The starting design is a nanobody directed at a RidA family protein from Deminuibacter soli, and it rests all three of its CDR loops on a largely helical patch of that target. Every binding effect described here, like every structure, is a computed prediction rather than a measurement.

Target sequence: MVYQVENGKITEYWVQTDRLGLEEQLKHNQQAAAVKTGGKAPYTAAVAANGLLYVSGQIGTDAGGNLVNTSFEVEAQQVMQNLGNVLQTHGLAYNNLVNVTIYLTSMQQYAAINEVYSRYFTGAFPARVCIAVQELPKQARVEIAAVAALQAVK

Starting nanobody: QVQLVESGGGSVQAGGSLRLSCAASGKTDLVFILGWFRQAPGKEREGVAALLRNYGKTYYADSVKGRFTVSLDNAKNTVYLQMNSLKPEDTALYYCAAGWILTPDLLSEENFKYWGQGTQVTVSA

Folding the sequences together gives this model.
């Protein structure tokens, strides 16, 4: 029945050839954040209230906290996927989104973010704002915050 | 923009094991979910396993949990499906697929834009 001892190492969060190195990197990132903030980051990934899910701003980081930014398109895809992962853990999809805020570091990327963003919707788009800001965390080029309805939007 | 080529199919007796491989090429940095689907003769195609690429998180159909393992070798851009304790009902054409999260059901075909041509797995009693 059990064929690989390492199957227990492949959790719902990890499937990597260098799993030990990734786990160590995550621990170091968490310890560094804890020292800077007194043990805890000062925000929650998502908060449900009054039939809505408020999702913290997502940047294009992988599980190790490293920015995935070989191109703007790749970085934007990573942001949308990080958003989708938060939604999925609450049983939601992109079509549950009712409000989206897109922060860019340059409006020259407006067409590029629209191309990536639009791939994730089938039908009506949520309400949205897209603005340029001076800087984003980790020198990211895009960050997206969102609000989702906890029940399907018809 | 993403091409997928499966290999590793074949015939085995019930209780045996097979490992399927799926080599991915092209703009693979743009796909975030990798999966395996299967279609038995006369049946609809069904999701078997999925993996979130940058998170390492995996999902399985109830019928294969504990017997099948999906994994990714980033260096080779290759997705594997290790199939153990095979049963005759596992007989099907197995497809590799890639895409991104669009629904909460990660085994839904809706999440997958790119598909391989399939590799046959036959399990005899």
């Amino acid at each position: 029945m059990v064929y690989q001892v390492e199957n227990g190492k492949i959790t719902e969060y990890w499937v990597q050839t260098d799993r030990l190195g990734l786990e160590e990197q995550l621990k170091h990132n968490q310890q560094a954040a804890a020292v800077k903030t007194g043990g805890k980051a000062p925000y929650t990934a998502a908060v449900a209230a009054n039939g809505l899910l408020y999702v913290s701003g997502q940047i294009g980081t992988d599980a190790g906290g490293n920015l995935v930014n070989t191109s703007f398109e790749v970085e934007a895809q990573q942001v949308m996927q990080n958003l989708g992962n938060v939604l999925q853990t609450h049983g939601l999809a992109y079509n549950n989104l009712v409000n989206v805020t897109i922060y860019l570091t340059s409006m020259q990327q407006y067409a590029a973010i629209n191309e990536v963003y639009s791939r994730y919707f089938t039908g009506a788009f949520p309400a949205r704002v897209c603005i340029a800001v001076q800087e984003l965390p980790k020198q990211a080029r895009v960050e997206i915050a969102a609000v989702a309805a906890l029940q399907a939007v018809k | 923009q993403v091409q997928l080529v499966e290999s590793g199919g074949g015939s085995v007796q019930a209780g045996g094991s097979l490992r399927l491989s799926c080599a991915a090429s092209g703009k693979t940095d743009l796909v975030f979910i990798l999966g395996w689907f299967r279609q038995a003769p006369g049946k609809e195609r069904e999701g078997v396993a999925a993996l979130l690429r940058n998170y390492g998180k995996t999902y399985y159909a109830d019928s294969v949990k504990g017997r099948f393992t999906v994994s990714l070798d980033n260096a080779k851009n290759t997705v594997y499906l290790q199939m153990n304790s095979l049963k005759p009902e596992d007989t099907a054409l197995y497809y590799c697929a890639a895409g991104w999260i669009l629904t909460p059901d990660l085994l839904s075909e809706e999440n997958f834009k790119y598909w391989g041509q399939g590799t046959q797995v036959t399990v005899s009693a």

Residues are numbered sequentially along each chain, without an antibody numbering scheme. In CDR1, the binder's D29 lies against target V74, and L30 covers target E73 and V74 while its backbone hydrogen-bonds to Q77. The binder's F32 rests on target Q81. CDR2 supplies polar contacts, with N54, Y55 and Y59 hydrogen-bonding to target Q78, N82 and Q88, respectively. In CDR3, W100 and L102 lean on target Y120, I101 meets target Q81, P104 sits against the target loop G91–A93, and L106 touches target Q88.

Each design below is made from, and compared with, the best one so far, called the parent. All edits are in the binder.

The first design combines N54F in CDR2 with L102F in CDR3, and it underperforms in silico. In the parent, N54 both touches and hydrogen-bonds to target Q78, while L102 lies against target Y120. Phenylalanine cannot reproduce the amide's hydrogen bond, and at 102 it replaces a branched chain with a broad, rigid ring. Either change could matter, but the variant has no reliable modelled pose to help tell them apart.

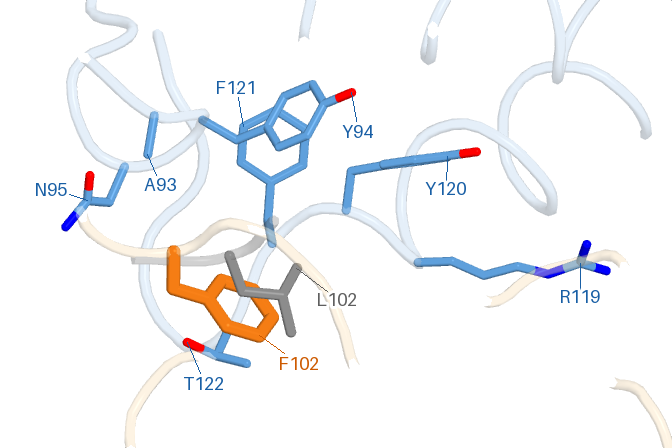
L102F near target A93–N95 and R119–T122, with the old side chain in gray, the new one in orange and target residues in blue. Throughout, dashed lines are the polar contacts of just the one model drawn; the description keeps to bonds found in a majority of the models.

L30I, in CDR1, is predicted to impair binding. The parent's leucine covers target E73 and V74, with its backbone bonded to target Q77. Isoleucine is just as large and about as hydrophobic, but it branches closer to the backbone, which may disturb the fit in this version of the loop. The new complex is too uncertain to confirm that, and the leucine stays.

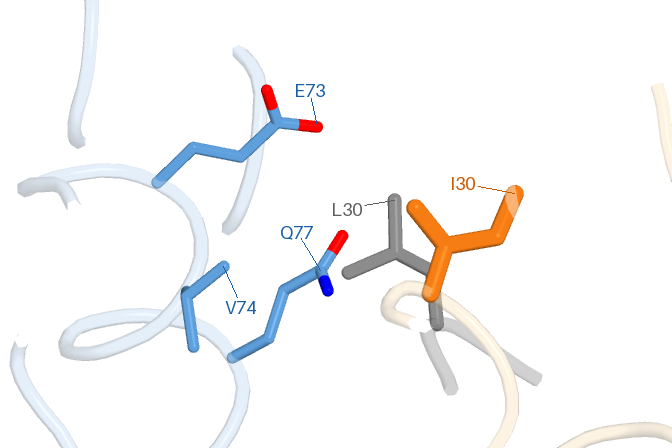
L30I beside target E73, V74 and Q77.

With P104A in CDR3, the design underperforms the parent in silico. Proline touches target G91, L92 and A93, and its ring also restricts the binder's backbone. Alanine offers less surface and more freedom, either of which might be costly in this parent. Where the alanine ends up cannot be modelled with confidence.

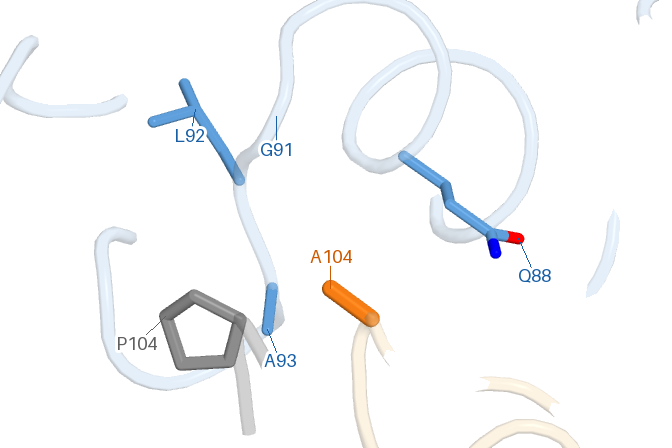
P104A with target Q88, G91, L92 and A93.

The CDR1 edit F32L is predicted to be damaging. F32 rests on target Q81, and a flat aromatic face is a good partner for a glutamine side chain. Leucine keeps the hydrophobic character but gives up that face. No dependable placement emerges for the variant, so the importance of the ring is only an inference.

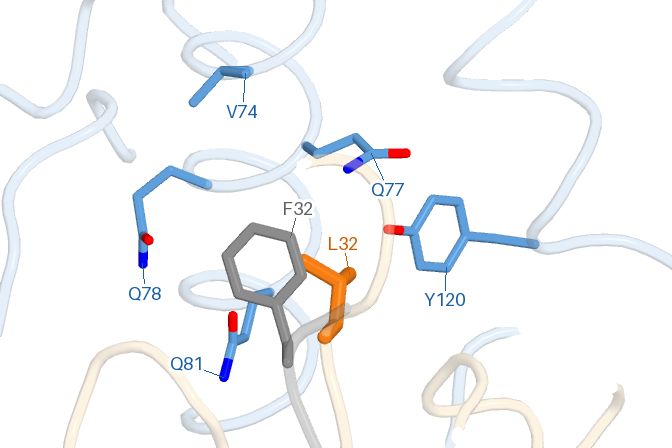
F32L with target V74, Q77, Q78, Q81 and Y120.

Making L30F and F32I together in CDR1 is predicted to weaken binding. These edits put a ring where leucine meets target E73 and V74, and remove the ring that meets target Q81. The loop's composition is nearly unchanged, which suggests that the placement of each shape matters more than total hydrophobicity. The pose is unresolved, however, and neither edit can be blamed alone.

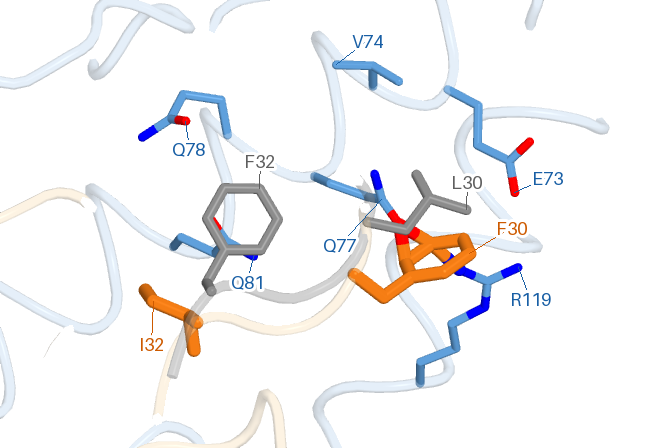
L30F and F32I with target E73, V74, Q77, Q78, Q81 and R119.

F32W also underperforms in silico. Tryptophan preserves an aromatic face for target Q81, but it is larger than phenylalanine and carries a polar NH, and the variant does not settle into a credible pose. Taken with F32L, this suggests that neither hydrophobicity nor aromaticity is enough, and that the site is sensitive to size and shape.

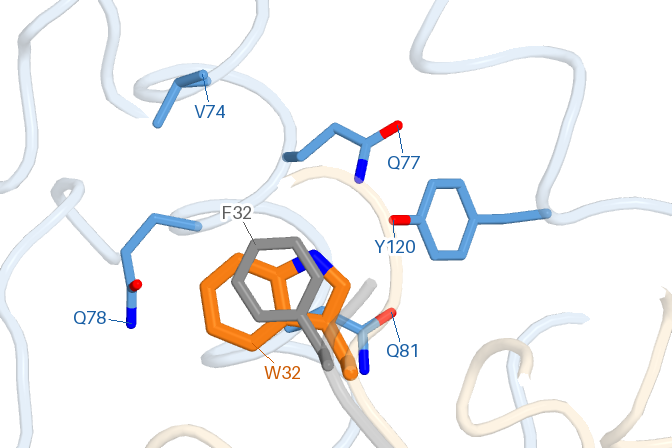
F32W alongside target V74, Q77, Q78, Q81 and Y120.

A design carrying L30P in CDR1 and P104G in CDR3 is predicted to bind less well than the parent. Proline at 30 removes the backbone NH and constrains a stretch whose backbone bonds to target Q77. Glycine at 104 removes the side chain that meets target G91–A93 and loosens the loop. Both are plausible costs, though the modelling gives no trustworthy arrangement in which to examine them.

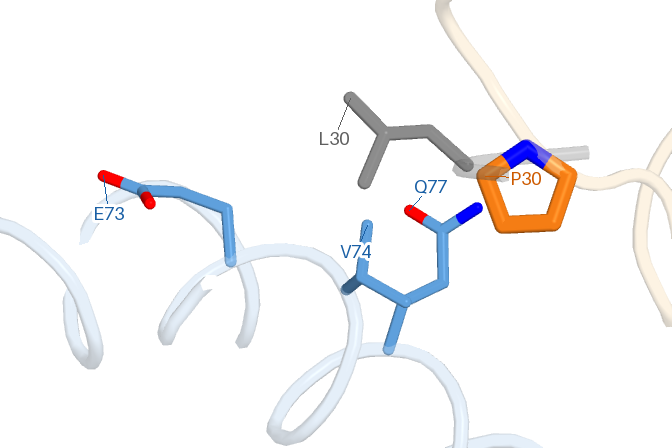
L30P next to target E73, V74 and Q77.

F32R is predicted to impair binding. Arginine could in principle hydrogen-bond to target Q81, where the phenyl ring rests, but it is long, flexible and costly to strip of water. Its position in the complex remains undetermined. A polar patch on a target does not necessarily call for a polar partner, and the parent keeps F32.

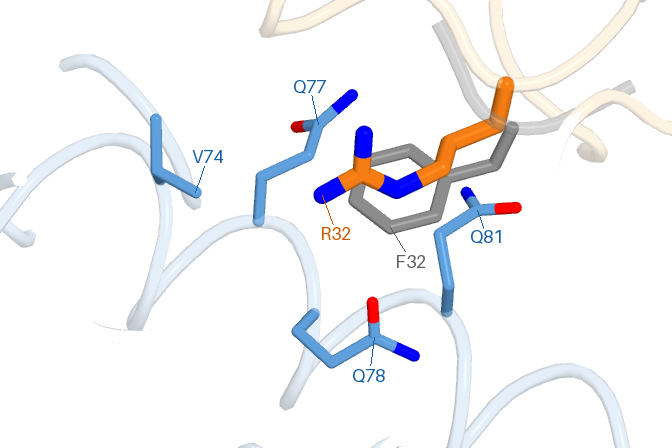
F32R with target V74, Q77, Q78 and Q81.

The CDR3 pair L102M and P104A outperforms the parent in silico. M102 lies against target Y120, as the leucine did, while A104 keeps the contact with target G91 and lets go of L92 and A93. The binder as a whole shifts on the target. Methionine is unbranched and flexible, so it may maintain the contact with the tyrosine as the loop resettles.

P104A alone was unfavorable, so adding L102M changes the result. L102M is not tested alone, which leaves open whether it supplies the gain itself or the two edits depend on each other. Both are carried into the new parent.

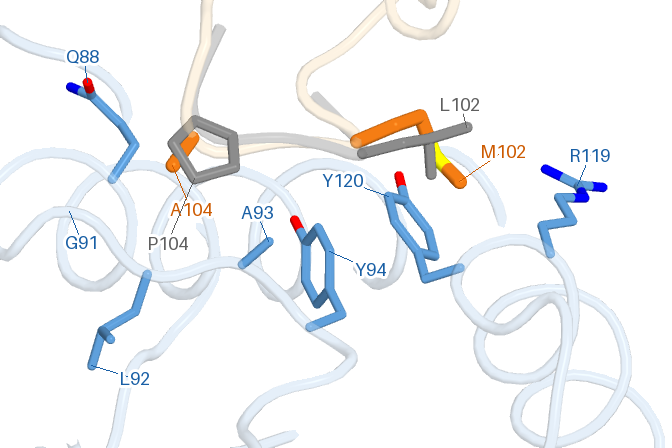
P104A and L102M with target Q88, G91–Y94, R119 and Y120.

Combining F32Y with the reversion A104P is predicted to be severely damaging. In the shifted parent, F32 spans target Q77, Q78 and Q81, and A104 touches target G91. Tyrosine adds a hydroxyl that needs both room and a partner, while proline restores a constraint that may not suit the new pose. With two edits and no well-defined complex, the cause stays open.

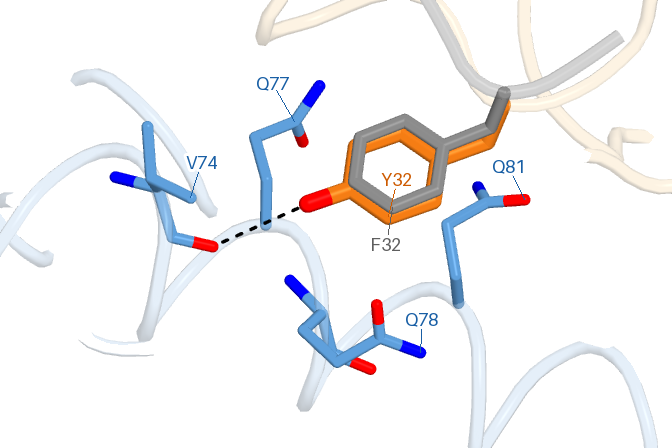
F32Y among target V74, Q77, Q78 and Q81.

I101Q, in CDR3, underperforms by a wide margin in silico. The parent's isoleucine lies along the target helix at Q81, G84 and N85, and its backbone hydrogen-bonds to Q81. The glutamine instead bonds to the backbone of target R119 and touches T122, in a displaced pose. The binder's F32 leaves target Q77 and Q78 and picks up G84 and Y94, while L30 loses target V74 and L52 gains target Q88.

These new contacts evidently do not make up for the old ones. Glycine has no side chain, so target G84 leaves a shallow spot on the helix, and a compact hydrophobic residue there may hold the binder in register. I101 is retained.

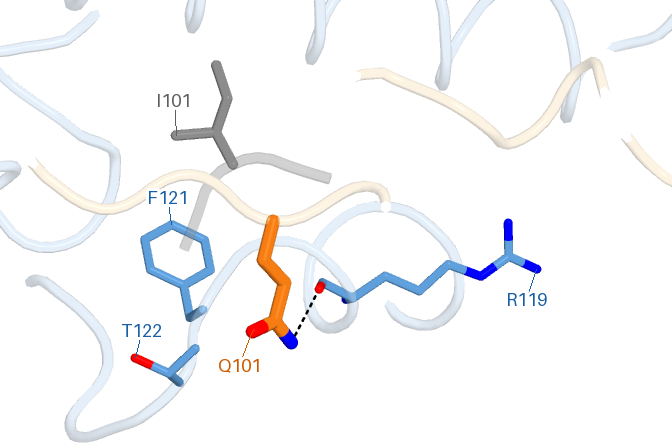
I101Q with target R119, F121 and T122, the old binder laid onto the new pose.

The CDR2 edits Y55K and Y59F together are predicted to impair binding sharply. Y55 hydrogen-bonds to target N82 and rests on N85, whereas Y59 only grazes target Q88 in this parent. Lysine brings a charge to a close contact with neutral amides, and phenylalanine removes the hydroxyl at 59. The charge is a reasonable suspect, but the edits are not separated and the variant cannot be placed reliably.

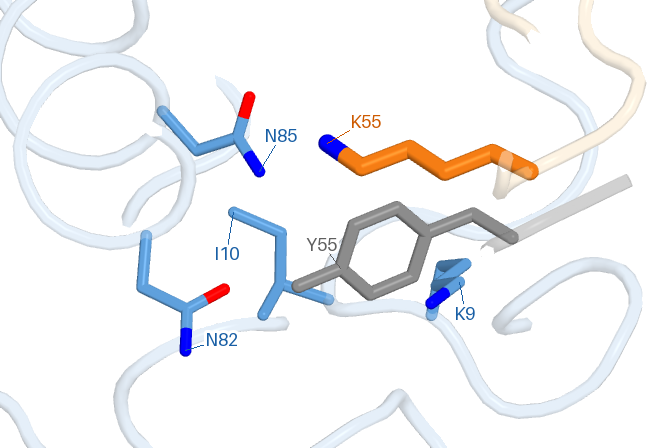
Y55K with target K9, I10, N82 and N85.

Y55L is predicted to be advantageous. Leucine gives up the hydrogen bond to target N82, keeps the contact with N85 and adds one with D62 in a target loop. Elsewhere, the binder's K57 gains a hydrogen bond to target N85 and A104 reaches target Q88, while W100 loses touch with target Q81. A smaller, uncharged side chain may let CDR2 seat more closely, so that losing one hydrogen bond makes way for another. This design becomes the parent.

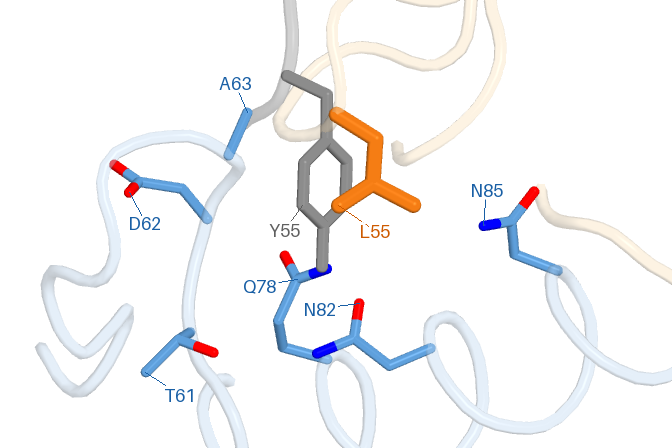
Y55L with target T61, D62, A63, Q78, N82 and N85.

Pairing L30I in CDR1 with Y59M in CDR2 is predicted to improve binding. In this parent, L30 lies on target E73 and V74, and Y59 hydrogen-bonds to target Q88. After the edits, I30 only brushes target E73 and Q77, and M59 has no consistent contact with the target. Both positions lose contact, so the contacts do not explain the gain. L30I was unfavorable alone in the starting design, but both the parent and the accompanying edit differ here, and neither change can take the credit. The two go forward together.

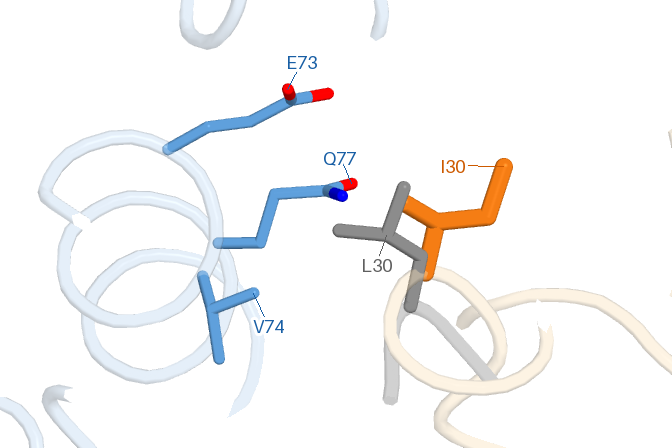
L30I near target E73, V74 and Q77.

F32T in CDR1 with M102D in CDR3 is predicted to be highly damaging. Threonine is too small to span target Q77, Q78 and Q81 as the phenyl ring does. Aspartate puts a short, charged side chain where methionine lies against target Y120. Each edit removes nonpolar surface from an established contact, although no convincing pose is found and their separate costs are unknown.

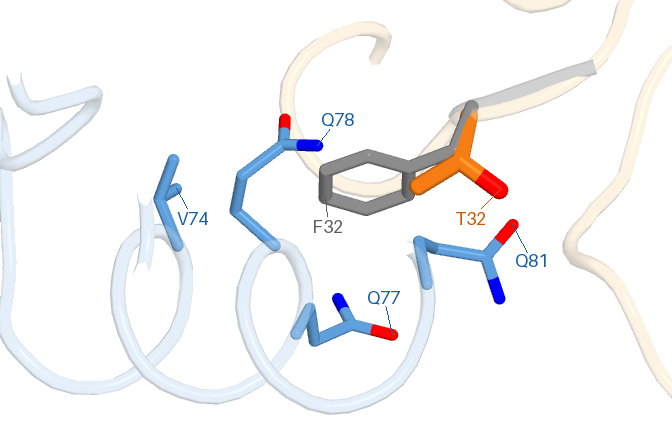
F32T with target V74, Q77, Q78 and Q81, the variant laid onto the earlier design's pose.

The best design overall carries L30I, Y55L, Y59M, L102M and P104A. It far outperforms the starting nanobody in silico, and its interface is predicted with moderate confidence.

Final nanobody: QVQLVESGGGSVQAGGSLRLSCAASGKTDIVFILGWFRQAPGKEREGVAALLRNLGKTMYADSVKGRFTVSLDNAKNTVYLQMNSLKPEDTALYYCAAGWIMTADLLSEENFKYWGQGTQVTVSA

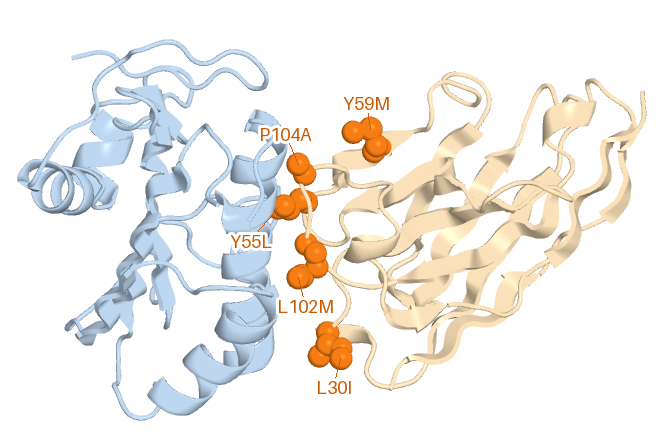
The whole final complex, with the target in pale blue, the binder in pale orange and the side chains that differ from the start as orange spheres.

Against this target, the predictions favor well-fitted nonpolar side chains along the helix running from E73 to T89. Binder position 32 is best served by phenylalanine across target Q77, Q78 and Q81, since leucine, tryptophan and arginine each fare worse there. Position 101 favors isoleucine over Q81, G84 and N85, with its backbone bonded to Q81. At target Y120, the favored partners are W100 and a flexible M102, the latter combined with a small A104 against target Q88, G91 and L92.

In CDR2, the predictions favor leucine at 55, against target D62 and N85, with polar residues nearby. N54 hydrogen-bonds to target Q78 and, backbone to backbone, to A63, while K57 bonds to target N85 and T89. The binder's D29, L52 and L106 add contacts with target V74, N85 and Q88, respectively, though these three and K57 and W100 are never varied. Positions 30 and 59 need little direct contact in the final pose.

The predictions argue against replacing F32 or putting glutamine at 101. They also discourage charges at 55 and 102 and phenylalanine at 54 and 102, though that evidence comes only from paired edits. Preferences at 30 and 104 depend on the rest of the binder, so edits there are best judged again whenever the parent changes.